Binder changes against a Se/S carrier protein-like domain

Target, the Se/S carrier protein-like domain-containing protein from Bacillota: MTLYIKVGSITNAQRSQRSLRQKGYKSIIKKLENPSPQDGCGYMVVVNTYTEEPISILIKEGIQIRGVERK

Starting design, a 77-residue minibinder: SLYERQQRALAEFGLPGPSPVMQRALNERVGEQYEAFFERFGENASEEDFEAYEDISVAAVREIAAEERARVRALNQ

The predicted pose of the binder on its target:
Amino acid sequence: MTLYIKVGSITNAQRSQRSLRQKGYKSIIKKLENPSPQDGCGYMVVVNTYTEEPISILIKEGIQIRGVERK
Amino acid sequence: SLYERQQRALAEFGLPGPSPVMQRALNERVGEQYEAFFERFGENASEEDFEAYEDISVAAVREIAAEERARVRALNQ
Repeated sequence: MTLYIKVGSITNAQRSQRSLRQKGYKSIIKKLENPSPQDGCGYMVVVNTYTEEPISILIKEGIQIRGVERK
Repeated sequence: SLYERQQRALAEFGLPGPSPVMQRALNERVGEQYEAFFERFGENASEEDFEAYEDISVAAVREIAAEERARVRALNQ
């Protein structure tokens, strides 16, 4: 399962990637094709996982999640 | 932590948080730095590689914060 976690800003994406890395999850940062207009581009963190633990990790870190796609 | 370093860089210039202008600049500059980092190291970056990249990104946050403060000061003079 691949999680596409929308986190808004690039700095939130960096925070997310670091927090996941510290818990043993590899991730990559990707830019959304249709970025949000005024409050910055849309960035997401992409994680291959069998669980939804990455989402819980980011919530506990206080990172605002704008949306999640599961594929 | 990376978050604390980024927040401290903003606070050092008296900014309550990133303005929309700053957010666009951060997305462009730090986003380009990530793209270069990923092109070079891919998914196999070491902890040392990540730490070096994060140091560069904190420097970019500081530079953009300084530019925004200078812009605001010029408008108030």

Every structure and every binding outcome below is computed from a modelled interface, and none is measured.

1. The starting design is the first current lead. What happens when a mutant takes L to K at position 2 in helix 1 and E to K at position 54 in helix 3? Prediction: the mutant is predicted to bind far worse, and the lead stands. In the lead, L2 rests against the target's Q14, while E54 forms salt bridges with the target's R18 and R21. No reliable pose emerges for the mutant. A likely reason is charge: K54 would repel the two arginines that E54 pairs with.

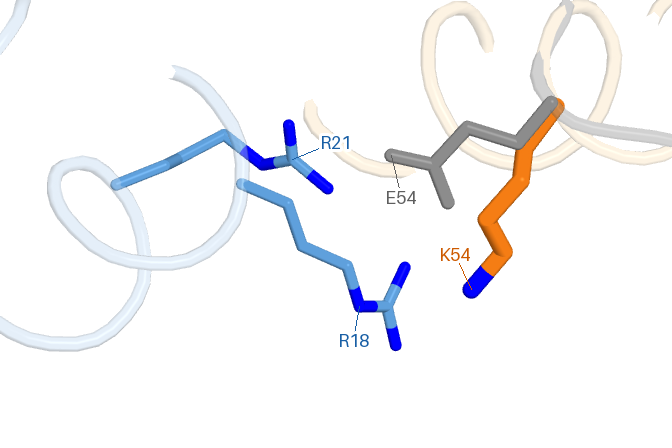
Close-up of E54K laid onto the earlier design's pose, with the old side chain gray, the new one orange and the target's R18 and R21 blue. Only one of the repeated predictions is pictured each time, with dashes for its possible hydrogen bonds; a bond that most other predictions lack is treated as absent in the text.

2. Does a larger aromatic help at position 34 in helix 2, Y to W, when E also becomes I at position 54 in helix 3? Prediction: far worse binding is expected, and neither change is kept. Y34 lies against the target's I29 and its side chain hydrogen-bonds to that residue's backbone; E54 pairs with R18 and R21. I54 has no charge to offer those arginines, which probably costs binding, though the share due to W34 is unknown.

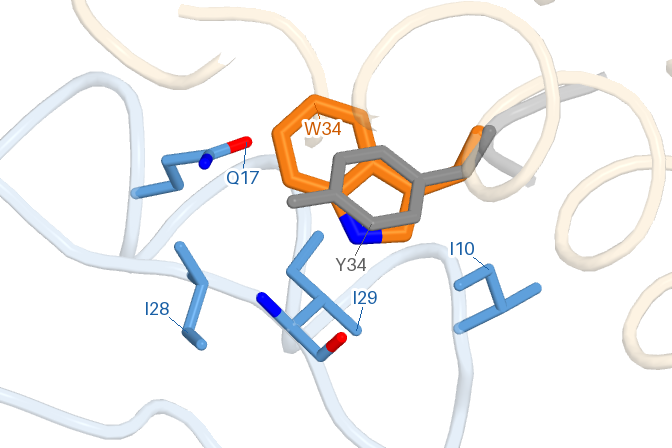
Close-up of Y34W laid onto the earlier design's pose, with the target's I10, Q17, I28 and I29.

3. What if N becomes D at position 27 in helix 2 and Y becomes T at position 53 in helix 3? Prediction: this mutant is computed to bind far worse, so the current lead is unchanged. N27 touches the target's Y43, and it hydrogen-bonds through its side chain to the backbone of I10 and through its own backbone to Y43. Y53 both contacts and hydrogen-bonds to the target's Q14. T53 is much smaller and has no ring, a plausible loss, but the pair cannot show which change matters.

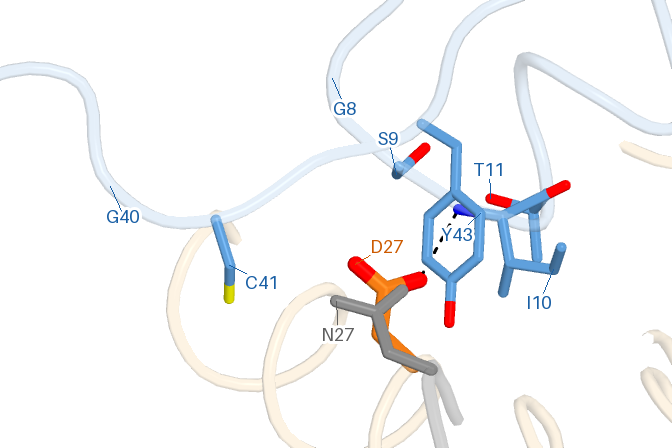
Close-up of N27D, with the target's G8, S9, I10, T11, G40, C41 and Y43.

4. Can helix 2 carry more negative charge, with Q to E at position 23 and Y to D at position 34? Prediction: the model says no, with binding far worse, and both changes are dropped. Q23 only brushes the target's S9 and G40, whereas Y34 covers I29 and bonds to its backbone. D34 is small and charged, a poor replacement for an aromatic ring beside an isoleucine, which may explain much of the loss.

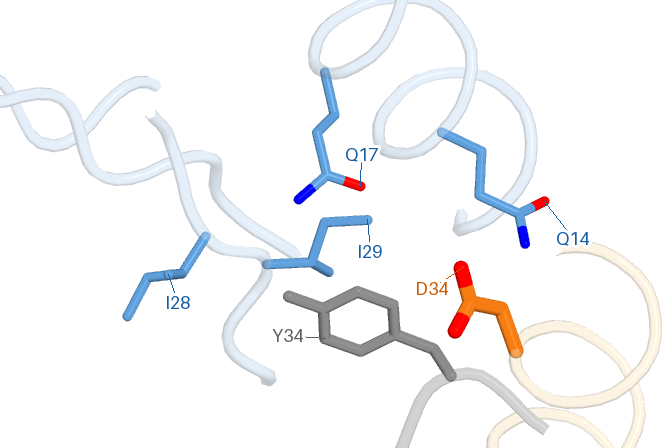
Close-up of Y34D, with the target's Q14, Q17, I28 and I29.

5. How much does one hydroxyl matter? The mutant has Y to F at position 34 in helix 2, together with E to M at position 47 in helix 3. Prediction: it is predicted to bind far worse than the current lead, which remains in place. F34 keeps the ring but cannot make the side-chain hydrogen bond to the backbone of the target's I29. M47 cannot keep E47's salt bridge with the target's R21. Either loss could contribute, and this mutant does not separate them.

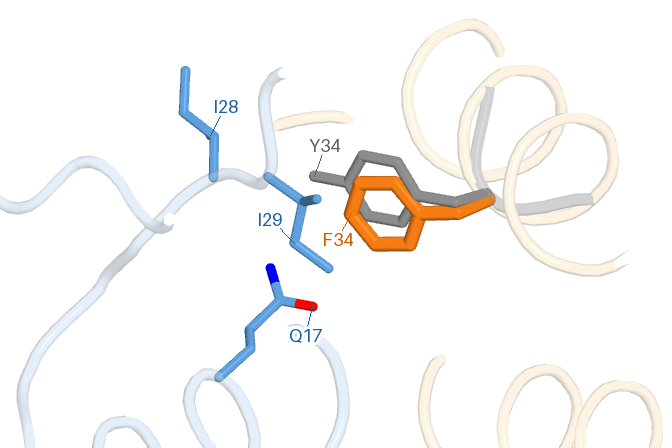
Close-up of Y34F laid onto the earlier design's pose, with the target's Q17, I28 and I29.

6. Would acids serve at two hydrophobic positions, L to D at position 2 in helix 1 and F to D at position 50 in helix 3? Prediction: far worse binding is modelled, and the lead keeps L2 and F50. These two side chains sit against the target's Q14 and R21 respectively. D50 has the charge to attract R21, yet the result is still poor; the likely price is the loss of two sizeable nonpolar surfaces.

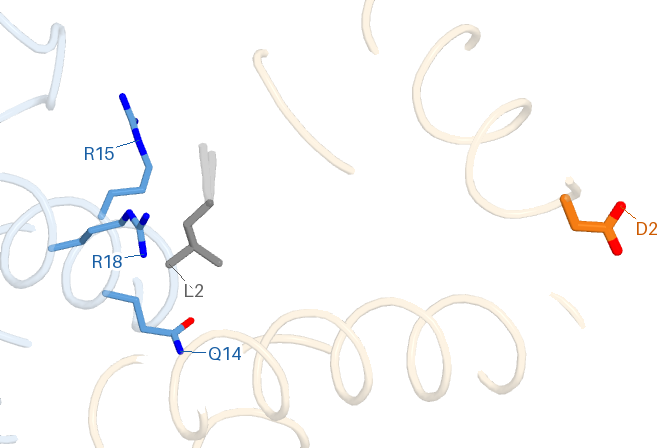
Close-up of L2D laid onto the earlier design's pose, with the target's Q14, R15 and R18.

7. Does an acid near an arginine help in helix 1, Y to E at position 3, alongside S to Q at position 57 in helix 3? Prediction: the mutant is expected to bind far worse, and it is set aside. Y3 covers part of the target's R15, and S57 hydrogen-bonds to the target's Q14. E3 could in principle attract R15, and Q57 could still hydrogen-bond, so the contacts alone do not explain the size of the drop.

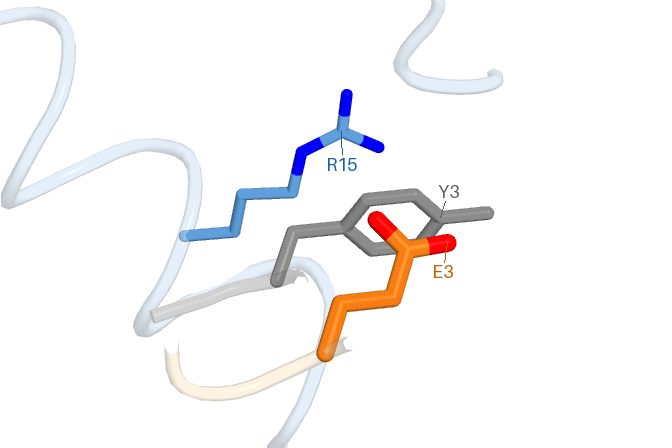
Close-up of Y3E, with the target's R15.

8. Now two phenylalanines change: F to Y at position 38 in helix 2 and F to I at position 50 in helix 3. Is either ring replaceable? Prediction: together the changes are computed to be far worse, so both rings stay. F38 presses against the target's I28, and F50 lies against R21. I50 is still hydrophobic but lacks the flat ring, and Y38 adds a polar hydroxyl near an isoleucine. Either could hurt; which one does is open.

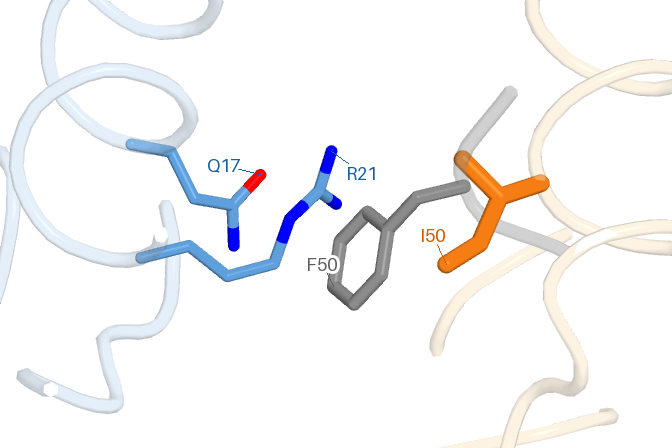
Close-up of F50I, with the target's Q17 and R21.

9. What do P to L at position 20 in helix 2 and E to M at position 54 in helix 3 do? Prediction: binding is predicted to fall far below that of the current lead, which is retained. P20 has no steady contact with the target, so the interface offers no reason for its change to matter. M54 is uncharged, so the salt bridges from E54 to the target's R18 and R21 cannot form, the more probable source of trouble.

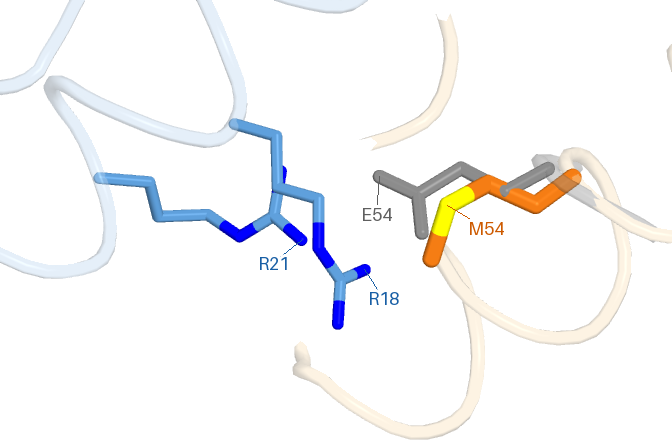
Close-up of E54M laid onto the earlier design's pose, with the target's R18 and R21.

10. Are gentler changes to acids tolerated: E to D at position 43, in the loop between helices 2 and 3, and E to Q at position 54 in helix 3? Prediction: even these are modelled as far worse, and neither is adopted. E43 touches the target's I28, and D43 is shorter by one carbon. Q54 nearly matches E54 in size but has no charge for the target's R18 and R21, which suggests that size alone is not enough there.

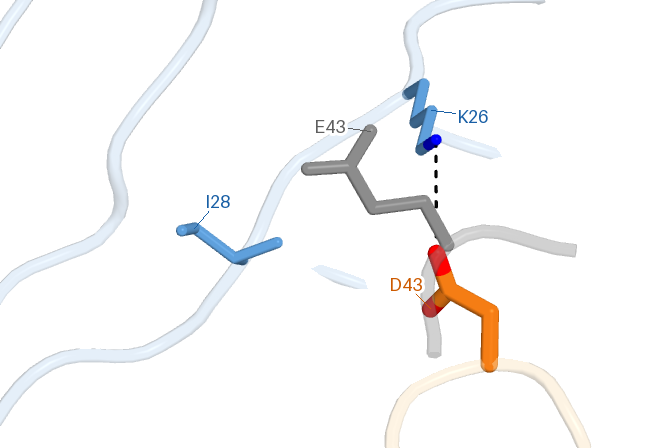
Close-up of E43D, with the target's K26 and I28.

11. Can a large ring fill space at position 31 in helix 2, G to W, while F becomes G at position 50 in helix 3? Prediction: the mutant is expected to bind far worse, leaving the lead as it is. G31 makes only marginal contact with the target's I10 and Y43. G50 has no side chain to cover the target's R21, a likely loss. Whether W31 helps or harms by itself cannot be told.

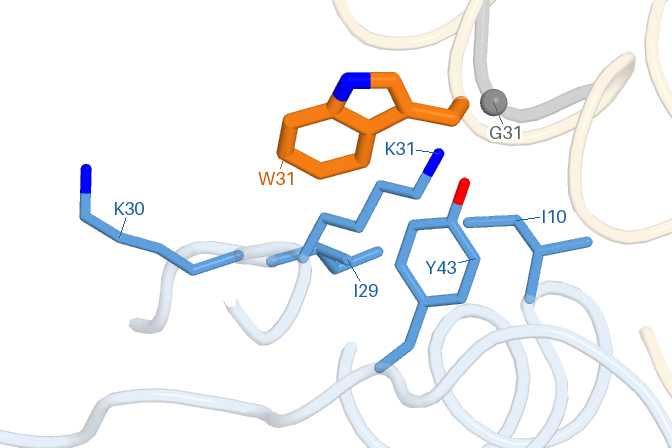
Close-up of G31W laid onto the earlier design's pose, with the target's I10, I29, K30, K31 and Y43.

12. What follows from L to V at position 26 in helix 2 and E to P at position 47 in helix 3? Prediction: a far worse binder is computed, and the two changes go no further. L26 has slight contact with the target's I10; E47 holds a salt bridge with R21. P47 removes that charge, and proline also fits poorly within most helices, so the damage may reach beyond one contact.

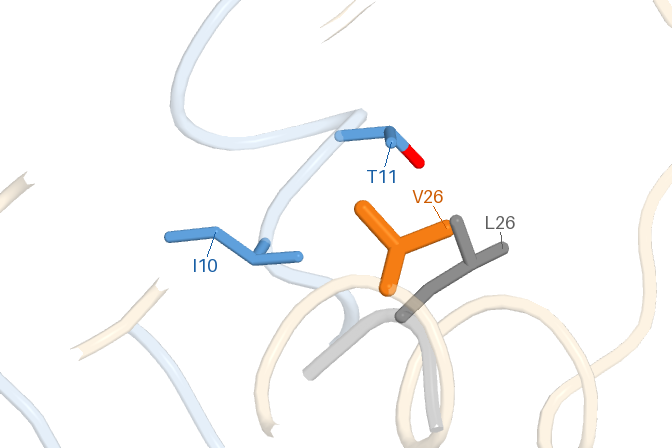
Close-up of L26V laid onto the earlier design's pose, with the target's I10 and T11.

13. Would a greasy ring suit position 27 in helix 2, N to F, with F to V at position 50 in helix 3? Prediction: the model puts this mutant far behind the current lead, and N27 and F50 are kept. F27 cannot make N27's side-chain hydrogen bond to the backbone of the target's I10. V50 offers less surface to R21 than F50 does. Both are reasonable suspects, but they are tested only as a pair.

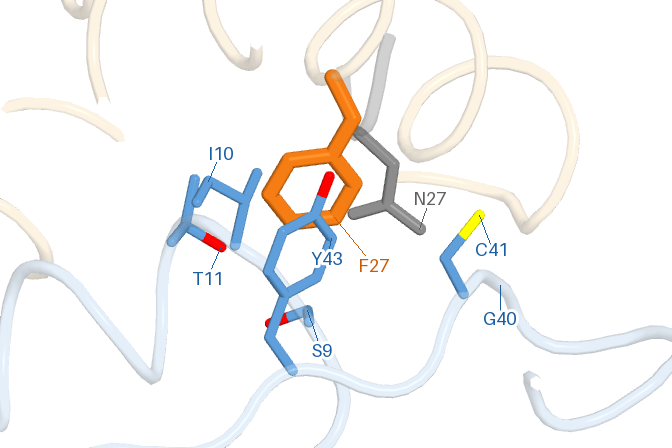
Close-up of N27F laid onto the earlier design's pose, with the target's S9, I10, T11, G40, C41 and Y43.

14. Here both replacements stay fairly close to the original: F to L at position 38 in helix 2 and F to Y at position 50 in helix 3. Is that close enough? Prediction: the mutant is predicted to bind worse, so it does not displace the lead. L38 remains hydrophobic but gives up the ring that meets the target's I28, while Y50 keeps a ring near R21 and adds a hydroxyl. The lost ring at 38 may matter, though no dependable pose confirms it.

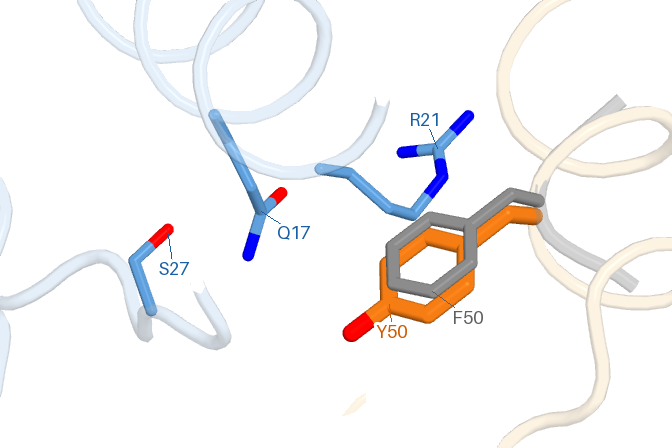
Close-up of F50Y, with the target's Q17, R21 and S27.

15. If S replaces Y at position 34 in helix 2, its hydroxyl survives but the ring does not. What happens when R also becomes I at position 24 in the same helix? Prediction: binding is expected to be far worse, and the lead is untouched. R24 merely grazes the target's P37. S34 is too small to cover the target's I29 as Y34 does, so a hydroxyl without the ring is probably insufficient.

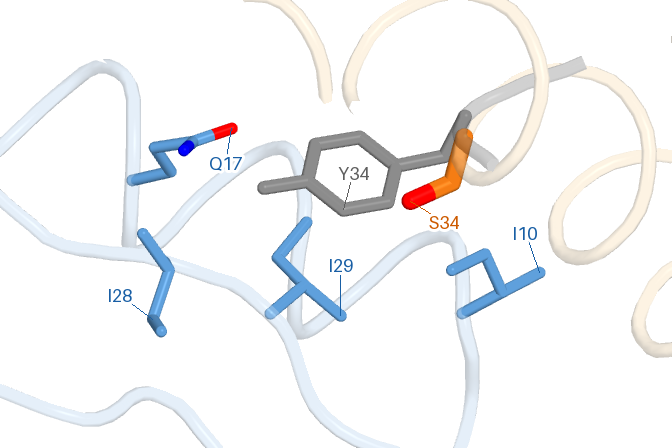
Close-up of Y34S laid onto the earlier design's pose, with the target's I10, Q17, I28 and I29.

16. Y to F at position 34 in helix 2 returns, now with V to H at position 61 in helix 3. Does the new partner rescue it? Prediction: no, the mutant is modelled as worse, and Y34 and V61 remain. F34 again lacks the group that hydrogen-bonds to the backbone of the target's I29, a plausible cost. V61 has only a faint contact with the target's T11, so the part played by H61 is unclear.

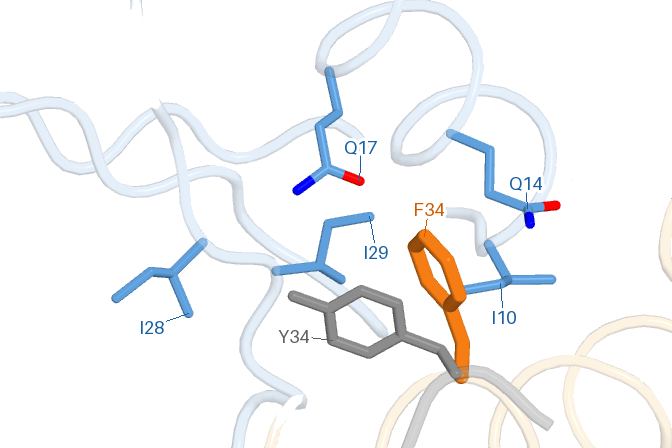
Close-up of Y34F, with the target's I10, Q14, Q17, I28 and I29.

17. What if helix 2 takes N to D at position 27 and G to F at position 31? Prediction: this mutant is predicted to bind far better and becomes the current lead, carrying both changes. F31 now reaches the target's I10, I29, K30, K31 and Y43, where G31 had almost nothing to offer. D27 still contacts I10 and Y43, though N27's hydrogen bonds do not appear in this model. The new aromatic surface is a likely contributor, but F31 is not tested without D27.

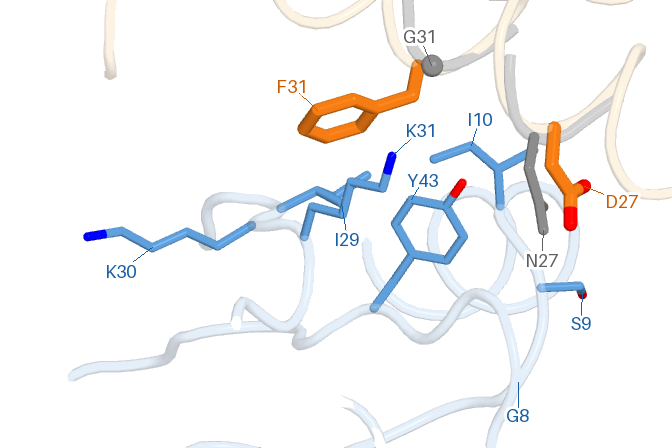
Close-up of N27D and G31F, with the target's G8, S9, I10, I29, K30, K31 and Y43.

18. On that lead, V becomes L at position 30 in helix 2 and V becomes F at position 61 in helix 3. Is more hydrophobic bulk useful here? Prediction: the mutant is computed to bind far better again, and it takes over as the current lead. L30 keeps V30's contact with the target's I10, while F61 gains one with T11 that V61 lacked. D27 also gains a hydrogen bond to Y43, though some minor contacts elsewhere disappear. Larger nonpolar side chains probably help, but their shares are not separated.

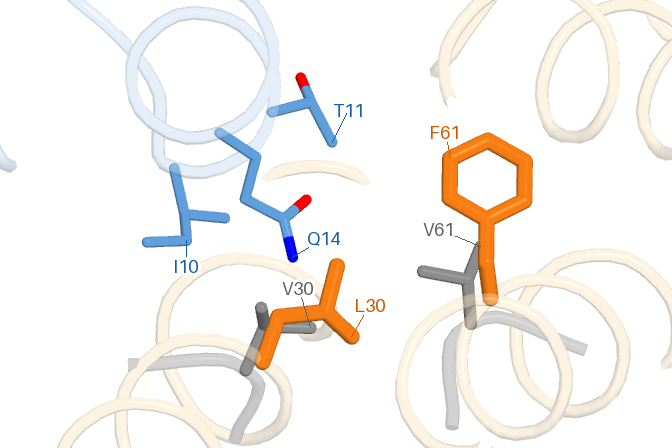
Close-up of V30L and V61F, with the target's I10, T11 and Q14.

19. Can this lead do without two of its rings, with Y to A at position 34 in helix 2 and F to G at position 50 in helix 3? Prediction: it is expected to bind far worse, and both changes are rejected. Y34 still covers the target's I29 and bonds to its backbone, and F50 now meets Q17 as well as R21. A34 and G50 leave little side chain to do either job, the simplest explanation for the fall.

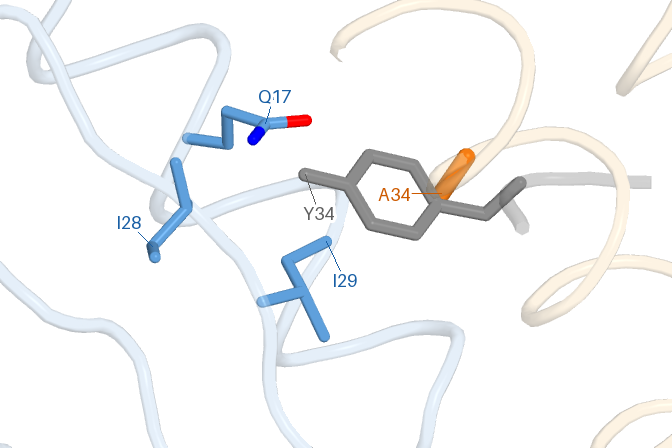
Close-up of Y34A, with the target's Q17, I28 and I29.

The best design overall is the mutant from trial 18, predicted to bind far better than the start and carrying D27, L30, F31 and F61: SLYERQQRALAEFGLPGPSPVMQRALDERLFEQYEAFFERFGENASEEDFEAYEDISVAAFREIAAEERARVRALNQ

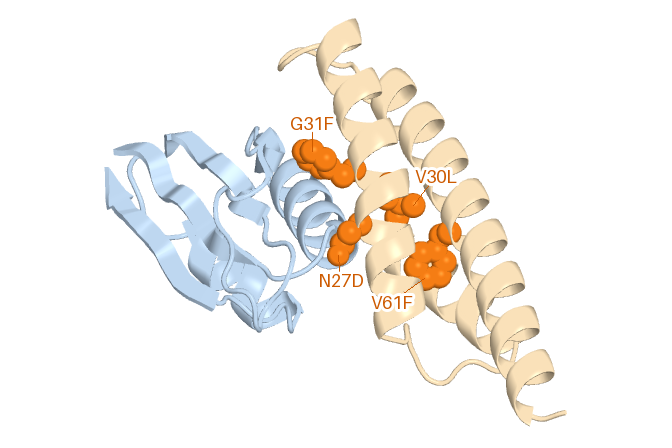
The whole final complex, with the target pale blue, the binder pale orange and the side chains that differ from the start shown as orange spheres.

What does this target want from a binder? The predictions favor a ring with a hydroxyl at position 34, where Y meets the target's I29: W, F, D, S and A all appear only in mutants that lose. They favor F at 50 beside Q17 and R21, since D, I, G, V and Y do no better, and F at 38 against I28. At 54, an acid facing R18 and R21 looks important, because K, I, M and Q all accompany losses; E47, paired with R21, points the same way. Nearly all of this comes from paired changes, so the doubt remains.

Around the target's I10 and Y43, the predictions favor F at 31, L at 30 and D at 27. D27 appears in one losing pair and one winning pair, so its value may depend on its partners. F61 beside T11 belongs to a winning pair too, whereas H61 does not.

Near Q14 and R15, L2 and Y3 are best left alone: K or D at 2, and E at 3, come only with losses. An acid near an arginine is therefore no guarantee. What to avoid, on these predictions, is stripping away rings, removing the acids that face R18 and R21, or placing a positive charge beside them.